The target was a secreted protein, or possibly one domain of it: MKNWLLAVGLLAIGGQALAAAKPCEELKSEIDAKLKAKGVSGYSLEVVDKGAAGSAKVVGTCDGGRKEIVYSRK

The starting nanobody, numbered sequentially along the chain: QVQLVESGGGLVQAGGSLRLSCAASGSTSSIDEMGWYRQAPGKERELVAAILLSNGSPYYADSVKGRFTISRDNAKNTVYLQMNSLKPEDTAVYYCAALEIRGDFSYWGQGTQVTVSS

Computed backbone of the complex, before any changes:
Amino acid sequence: MKNWLLAVGLLAIGGQALAAAKPCEELKSEIDAKLKAKGVSGYSLEVVDKGAAGSAKVVGTCDGGRKEIVYSRK
Amino acid sequence: QVQLVESGGGLVQAGGSLRLSCAASGSTSSIDEMGWYRQAPGKERELVAAILLSNGSPYYADSVKGRFTISRDNAKNTVYLQMNSLKPEDTAVYYCAALEIRGDFSYWGQGTQVTVSS
Repeated sequence: MKNWLLAVGLLAIGGQALAAAKPCEELKSEIDAKLKAKGVSGYSLEVVDKGAAGSAKVVGTCDGGRKEIVYSRK
Repeated sequence: QVQLVESGGGLVQAGGSLRLSCAASGSTSSIDEMGWYRQAPGKERELVAAILLSNGSPYYADSVKGRFTISRDNAKNTVYLQMNSLKPEDTAVYYCAALEIRGDFSYWGQGTQVTVSS
């Protein structure tokens, strides 16, 4: 009997996949609203393909992980 | 919780230099960006310079490019603003800020006065 193999099924990691499924415009709007509430101005948020952020800071993933939201100063 | 303490402000003649310091203490691991804002009387607060902590990338407002340099000492959780070739238009209260981009908080110092006389 190999009961330790049954514990392998606890590797179901649905939370990360579900979070990445959020529509990009919804996530961008949430991030923008939080930044404004904190008094931050002079920034830009852009939706880009995954891996296309360059030197910009990635602050979210969306569209099933296919896209990212990047933060930069303008 | 993060506390920011600015220092280095003062009175200086046009063409002179000042170095501002901002020491961060507390739970600083969630901070994504630190920077300096300034506010002159009757004007809105404006971004002067910022630095991303992940890679050290600096940003400067056009009005200060080539004259001001932002830097960070990671070992001391301190951000500096070297201000050279100062002009009377640089006169303002300078505030240090620390930002959690995705978090609930931004943190602000008490402000330090910079006065540039002609």

All structures and binding outcomes here come from computation, not measurement.

## Candidate 1

Y59Q replaced a CDR2 tyrosine touching target Arg73 and Lys74, while D104L removed a CDR3 salt bridge to target Lys34. Computed binding went up, making this the parent for further swaps. In a shifted pose, Gln59 kept only Arg73, but Leu104 nestled against target Ile31, Lys34, Leu35 and Val59. Covering that largely hydrophobic patch plausibly outweighed an exposed salt bridge, though neither swap was tested alone.

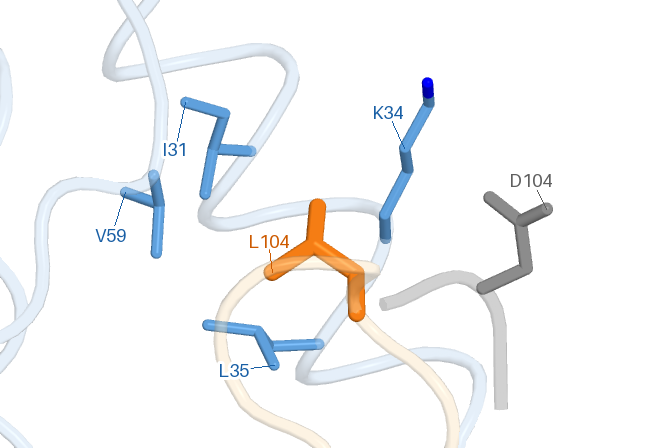
D104L (old side chain gray, new orange) beside target Ile31, Lys34, Leu35 and Val59 (blue). Only one of the repeated predictions is pictured each time, with dashes for its possible hydrogen bonds; the text follows the consensus of the predictions, so the two can differ.

## Candidate 2

E33D shortened the CDR1 glutamate that hydrogen-bonded to target Tyr71 and salt-bridged Arg73. A50Y and Q59W enlarged residues touching Arg73, and I101E put charge against target Lys57 and Tyr71. The calculation strongly disfavored the set and gave no reliable pose. Lost reach, crowding or buried charge could each have contributed.

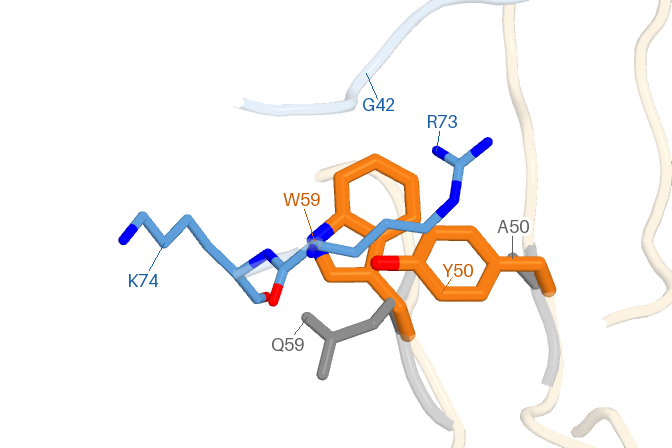
A50Y and Q59W near target Gly42, Arg73 and Lys74.

## Candidate 3

D32A removed CDR1's salt bridge to target Lys57, and R102M removed a positive charge near that same lysine. Computed binding fell sharply, leaving the pose uncertain. Relieving repulsion should be useful, so the lost bridge seemed the likelier cause.

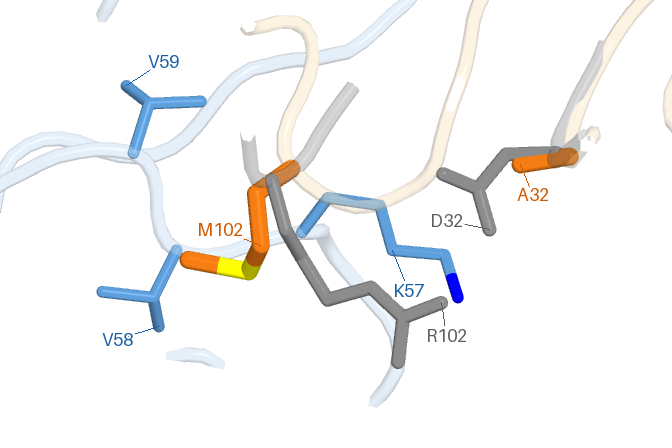
R102M and D32A near target Lys57, Val58 and Val59.

## Candidate 4

T28I changed a CDR1 residue with no steady contact, while Q59Y and L104D reverted the residues on target Arg73 and the hydrophobic patch. This was expected to reduce affinity. Ile28 made no lasting contact, Tyr59 regained target Lys74, and Asp104 bridged Lys34 but left the patch, supporting the earlier interpretation.

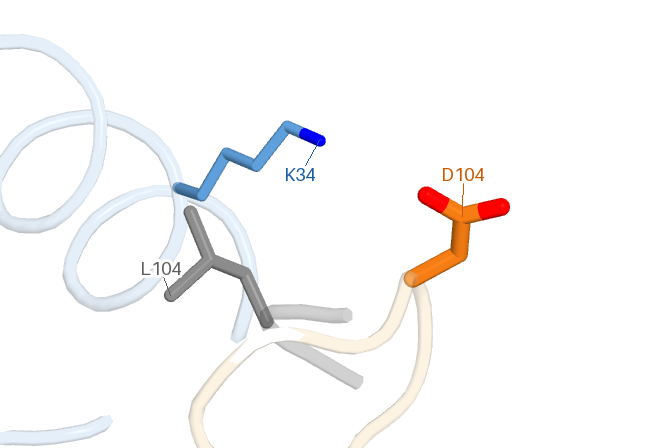
L104D beside target Lys34.

## Candidate 5

E33D shortened the link to target Tyr71 and Arg73, Q59Y enlarged another Arg73 contact, and S106F replaced a CDR3 serine against target Lys38. The combination was expected to hurt badly, and no dependable pose emerged. Tyr59 had been accommodated before, so suspicion fell on the short aspartate or bulky phenylalanine.

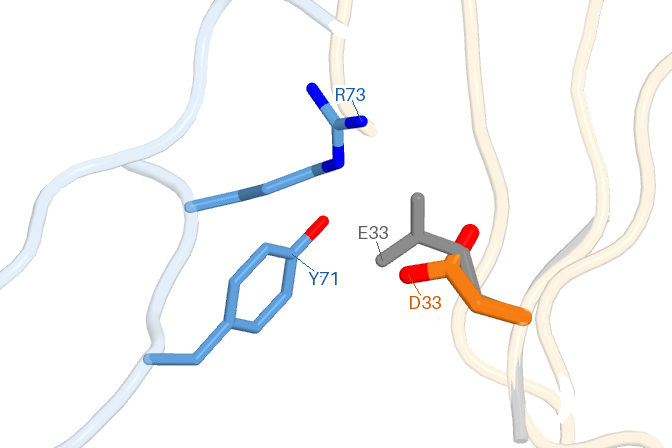
E33D near target Tyr71 and Arg73.

## Candidate 6

D32Y replaced the acid paired with target Lys57, and L104M altered the leucine on the hydrophobic patch. Computed binding dropped steeply, with no trustworthy pose. Methionine preserves hydrophobicity, which made the missing charge or added bulk at 32 the more natural explanation.

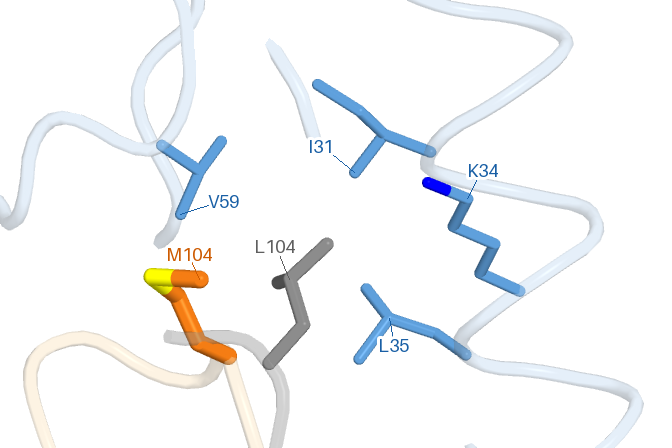
L104M near target Ile31, Lys34, Leu35 and Val59.

## Candidate 7

E33G deleted the side chain holding target Tyr71 and Arg73, L99F enlarged a CDR3 contact with Val40, and R102W replaced the arginine near Lys57. These swaps were heavily disfavored by the calculation, which could not settle the binder's position. Both the lost polar bonds and the added rings were plausible causes.

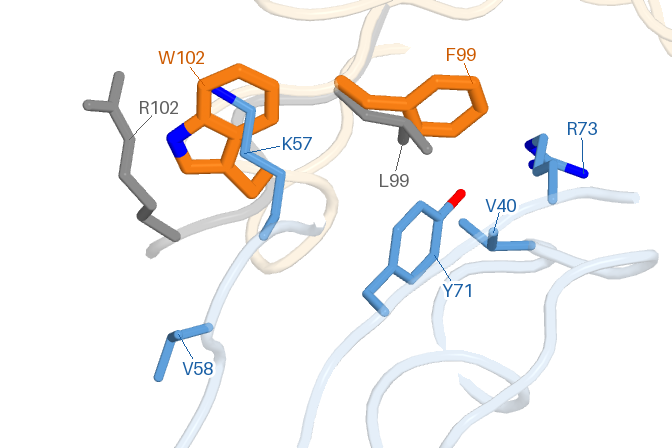
R102W and L99F near target Val40, Lys57, Val58, Tyr71 and Arg73.

## Candidate 8

E33D shortened the glutamate reaching target Tyr71 and Arg73, and I101L moved the branch point of the residue on Lys57 and Tyr71. Despite their conservative chemistry, they were expected to reduce affinity greatly, and the pose was unresolved. Aspartate keeps the charge but may not reach both partners.

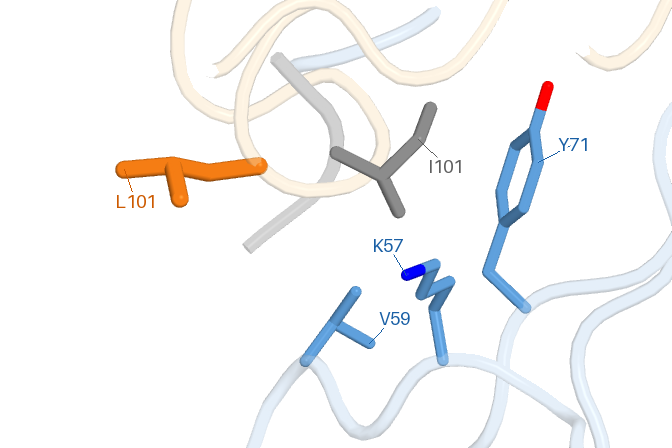
I101L near target Lys57, Val59 and Tyr71.

## Candidate 9

E33W put a ring at the Tyr71 and Arg73 contact, Q59E made another neighbor of target Arg73 acidic, and R102A trimmed the arginine near Lys57. Computed binding went far down, without a credible pose. An acid at 59 apparently could not stand in for Glu33, although the effects were inseparable.

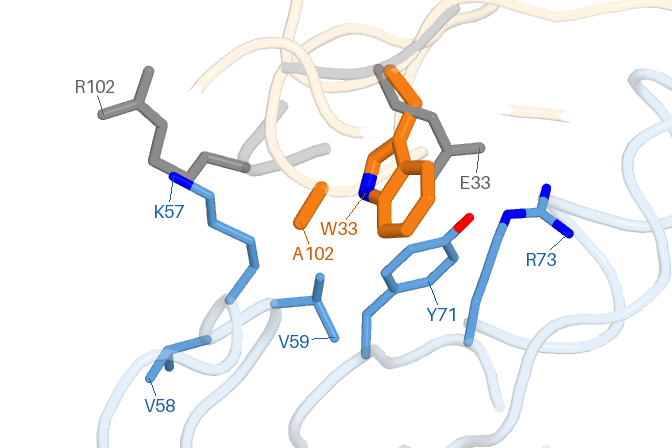
E33W and R102A near target Lys57, Val58, Val59, Tyr71 and Arg73.

## Candidate 10

I101L reshaped the contact with target Lys57 and Tyr71, and S106A removed a hydroxyl beside Lys38. The calculation favored this pair, which became the parent. Leu101 additionally reached target Val59, Ala106 stayed on Lys38, and binder Leu99 gained Leu35 and Tyr71, suggesting snugger CDR3 packing. Since Leu101 was tolerated here, E33D probably explained candidate 8.

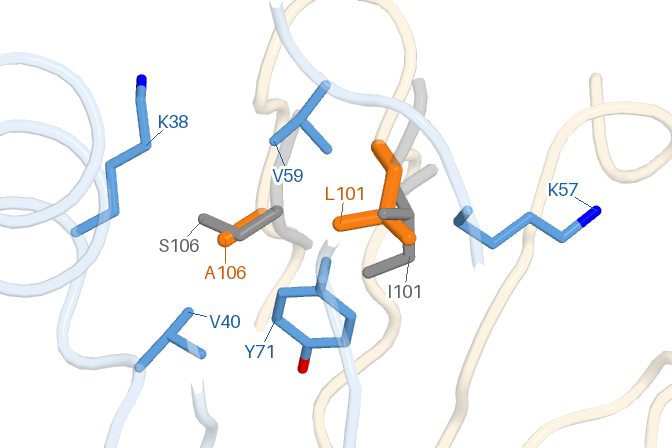
I101L and S106A with target Lys38, Val40, Lys57, Val59 and Tyr71.

## Candidate 11

N55D in CDR2 and G103S in CDR3 changed residues lacking steady target contacts. Computed binding was essentially unchanged, and the parent was kept. Neither new side chain engaged the target, which likely explained the indifference.

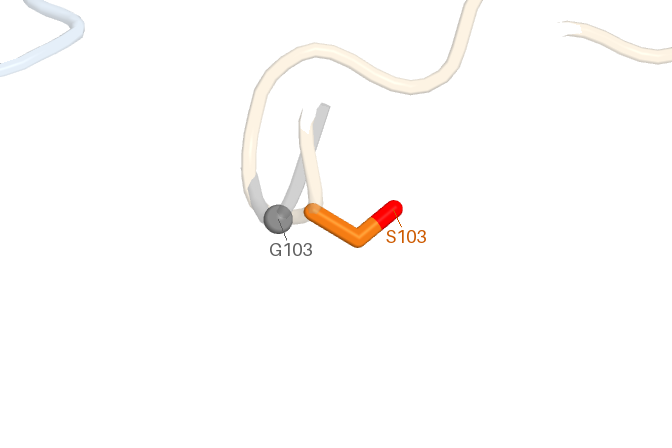
G103S, with no target residue close enough to draw.

## Candidate 12

L99F enlarged the residue touching target Leu35, Val40 and Tyr71, while A106V enlarged the one on Lys38. Together they were expected to hurt substantially. Val106 picked up Val40, but Phe99 lost it, and binder Gln59 lost the hydrogen bonds it made in this parent to target Arg73 and the Gly42 backbone. Extra bulk may have pried the interface apart.

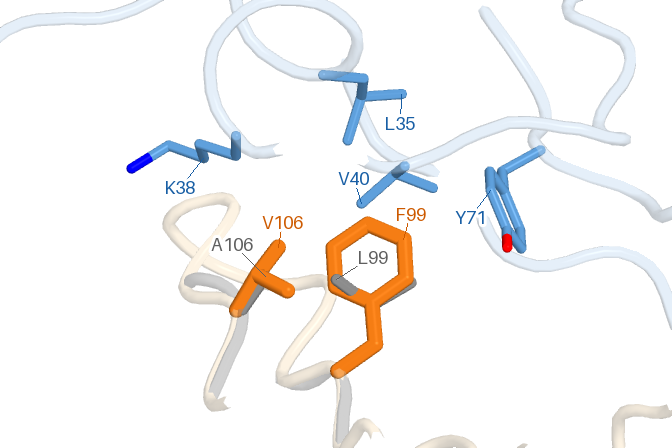
L99F and A106V with target Leu35, Lys38, Val40 and Tyr71.

## Candidate 13

D32N neutralized the partner of target Lys57, and Q59L replaced the amide bonding to Gly42 and Arg73. Computed binding declined severely, and no pose was convincing. Both swaps roughly preserved size, suggesting that charge, hydrogen bonding or both mattered.

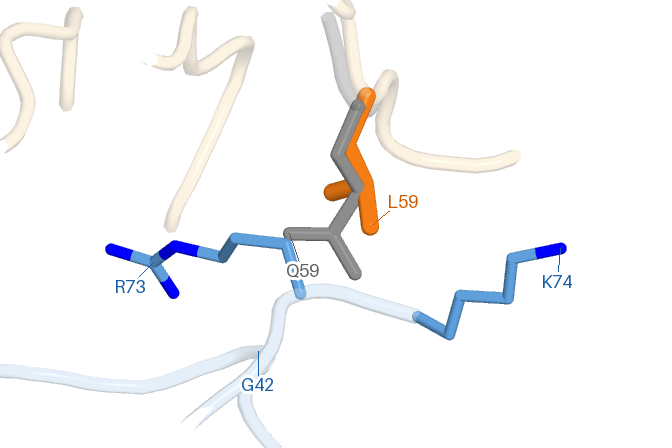
Q59L near target Gly42, Arg73 and Lys74.

## Candidate 14

Q59W replaced that same hydrogen-bonding amide, and L104V shortened the leucine on the hydrophobic patch. A large loss of affinity was expected. Trp59 lay against target Arg73 and Lys74 without the hydrogen bonds, while Val104 kept Lys34 and Leu35 but no longer reached Ile31 or Val59. Either loss could have been responsible.

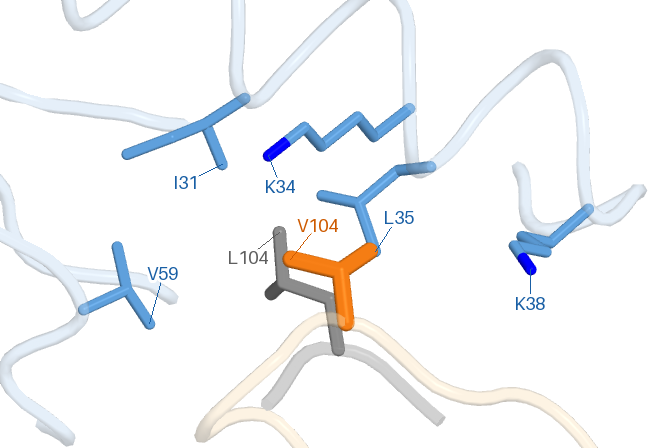
L104V with target Ile31, Lys34, Leu35, Lys38 and Val59.

## Candidate 15

A50K placed a positive charge by target Arg73, L101M changed the residue on Lys57, Val59 and Tyr71, and L104S made the patch contact small and polar. The calculation came out strongly against them, with no reliable placement. Repulsion and lost hydrophobic cover were both likely.

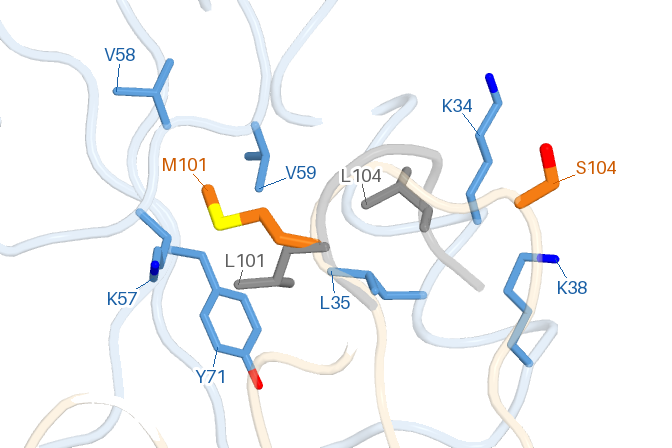
L104S and L101M near target Lys34, Leu35, Lys38, Lys57, Val59 and Tyr71.

## Candidate 16

T28I, S54G, N55D and G103S all changed loop positions without steady target contacts. They were expected to enhance affinity and were carried forward. Binder Asp55 merely grazed target Ser55, so contacts did not explain the gain. Given candidate 11, Ile28 or Gly54 may have contributed indirectly.

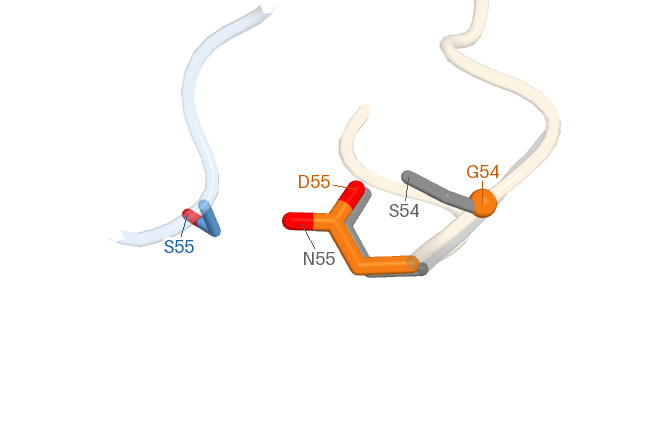
N55D and S54G near target Ser55.

## Candidate 17

E33L removed the carboxylate bonded to target Tyr71 and Arg73, and L104G stripped the side chain from the hydrophobic patch. Computed binding plunged, and the pose became indeterminate. Two apparent anchors had gone at once.

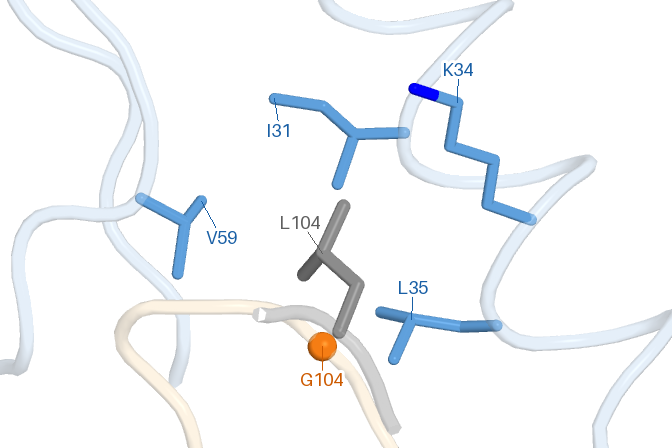
L104G near target Ile31, Lys34, Leu35 and Val59.

## Candidate 18

A50Q lengthened a CDR2 contact with target Arg73, D55S changed the residue grazing target Ser55, and L99V shrank the one on Leu35, Val40 and Tyr71. This set was expected to help and became the parent. Gln50 rested on Arg73, binder Ser55 had no steady partner, and Val99 retained only Val40. The contacts offered no clear reason, though a smaller residue at 99 may have eased crowding.

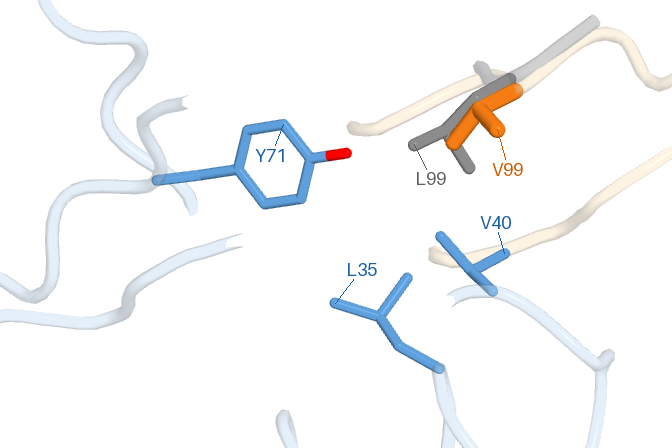
L99V with target Leu35, Val40 and Tyr71.

## Candidate 19

D32S removed the salt bridge to target Lys57, and L101V shortened the residue spanning Lys57, Val59 and Tyr71. The pair was strongly disfavored by the calculation and yielded no dependable pose. Both swaps probably loosened the hold around Lys57.

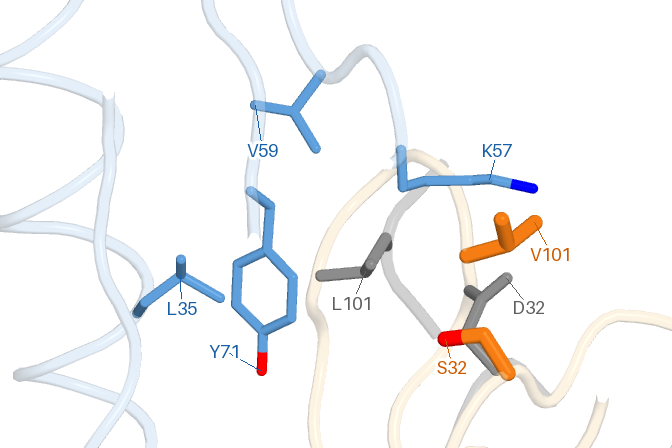
L101V and D32S near target Leu35, Lys57, Val59 and Tyr71.

## What the predictions favored

Candidate 18 was the best overall, with a confidently modelled interface and far better computed binding than the start: QVQLVESGGGLVQAGGSLRLSCAASGSISSIDEMGWYRQAPGKERELVAQILLGSGSPQYADSVKGRFTISRDNAKNTVYLQMNSLKPEDTAVYYCAAVELRSLFAYWGQGTQVTVSS

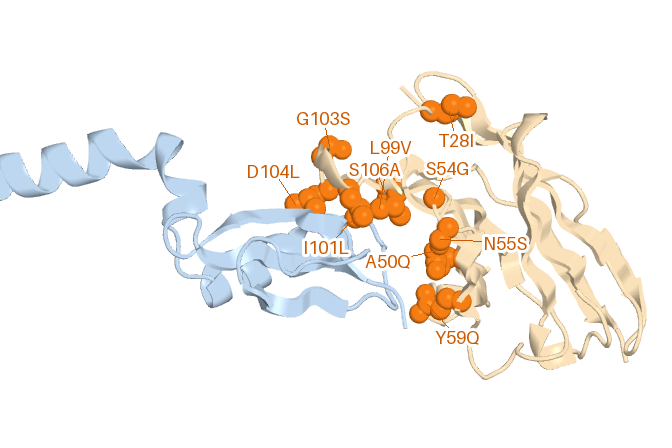
The final complex, target pale blue and binder pale orange, with side chains changed from the start as orange spheres.

The predictions favored keeping two binder acids: Asp32 for target Lys57, and Glu33 for Tyr71 and Arg73. Every candidate changing either had much lower computed binding, even with aspartate at 33, although each carried other swaps too.

They also favored leucine at 104, covering the target's helical Ile31, Lys34 and Leu35 plus strand residue Val59, and leucine at 101, spanning Lys57, Val59 and Tyr71. Binder Gln59 supplied hydrogen bonds to target Gly42 and Arg73, with Gln50 alongside Arg73 and a compact Val99 on Val40. Binder Phe105 rested on target Lys38, while framework Tyr37 and Trp108 bonded to the backbone at Ser41 and Lys38, respectively.

The changes to avoid, judging from these combined swaps, were losing or shortening the acids, shrinking either leucine, adding aromatic bulk at 50, 59, 99 or 106, and placing positive charge beside target Arg73.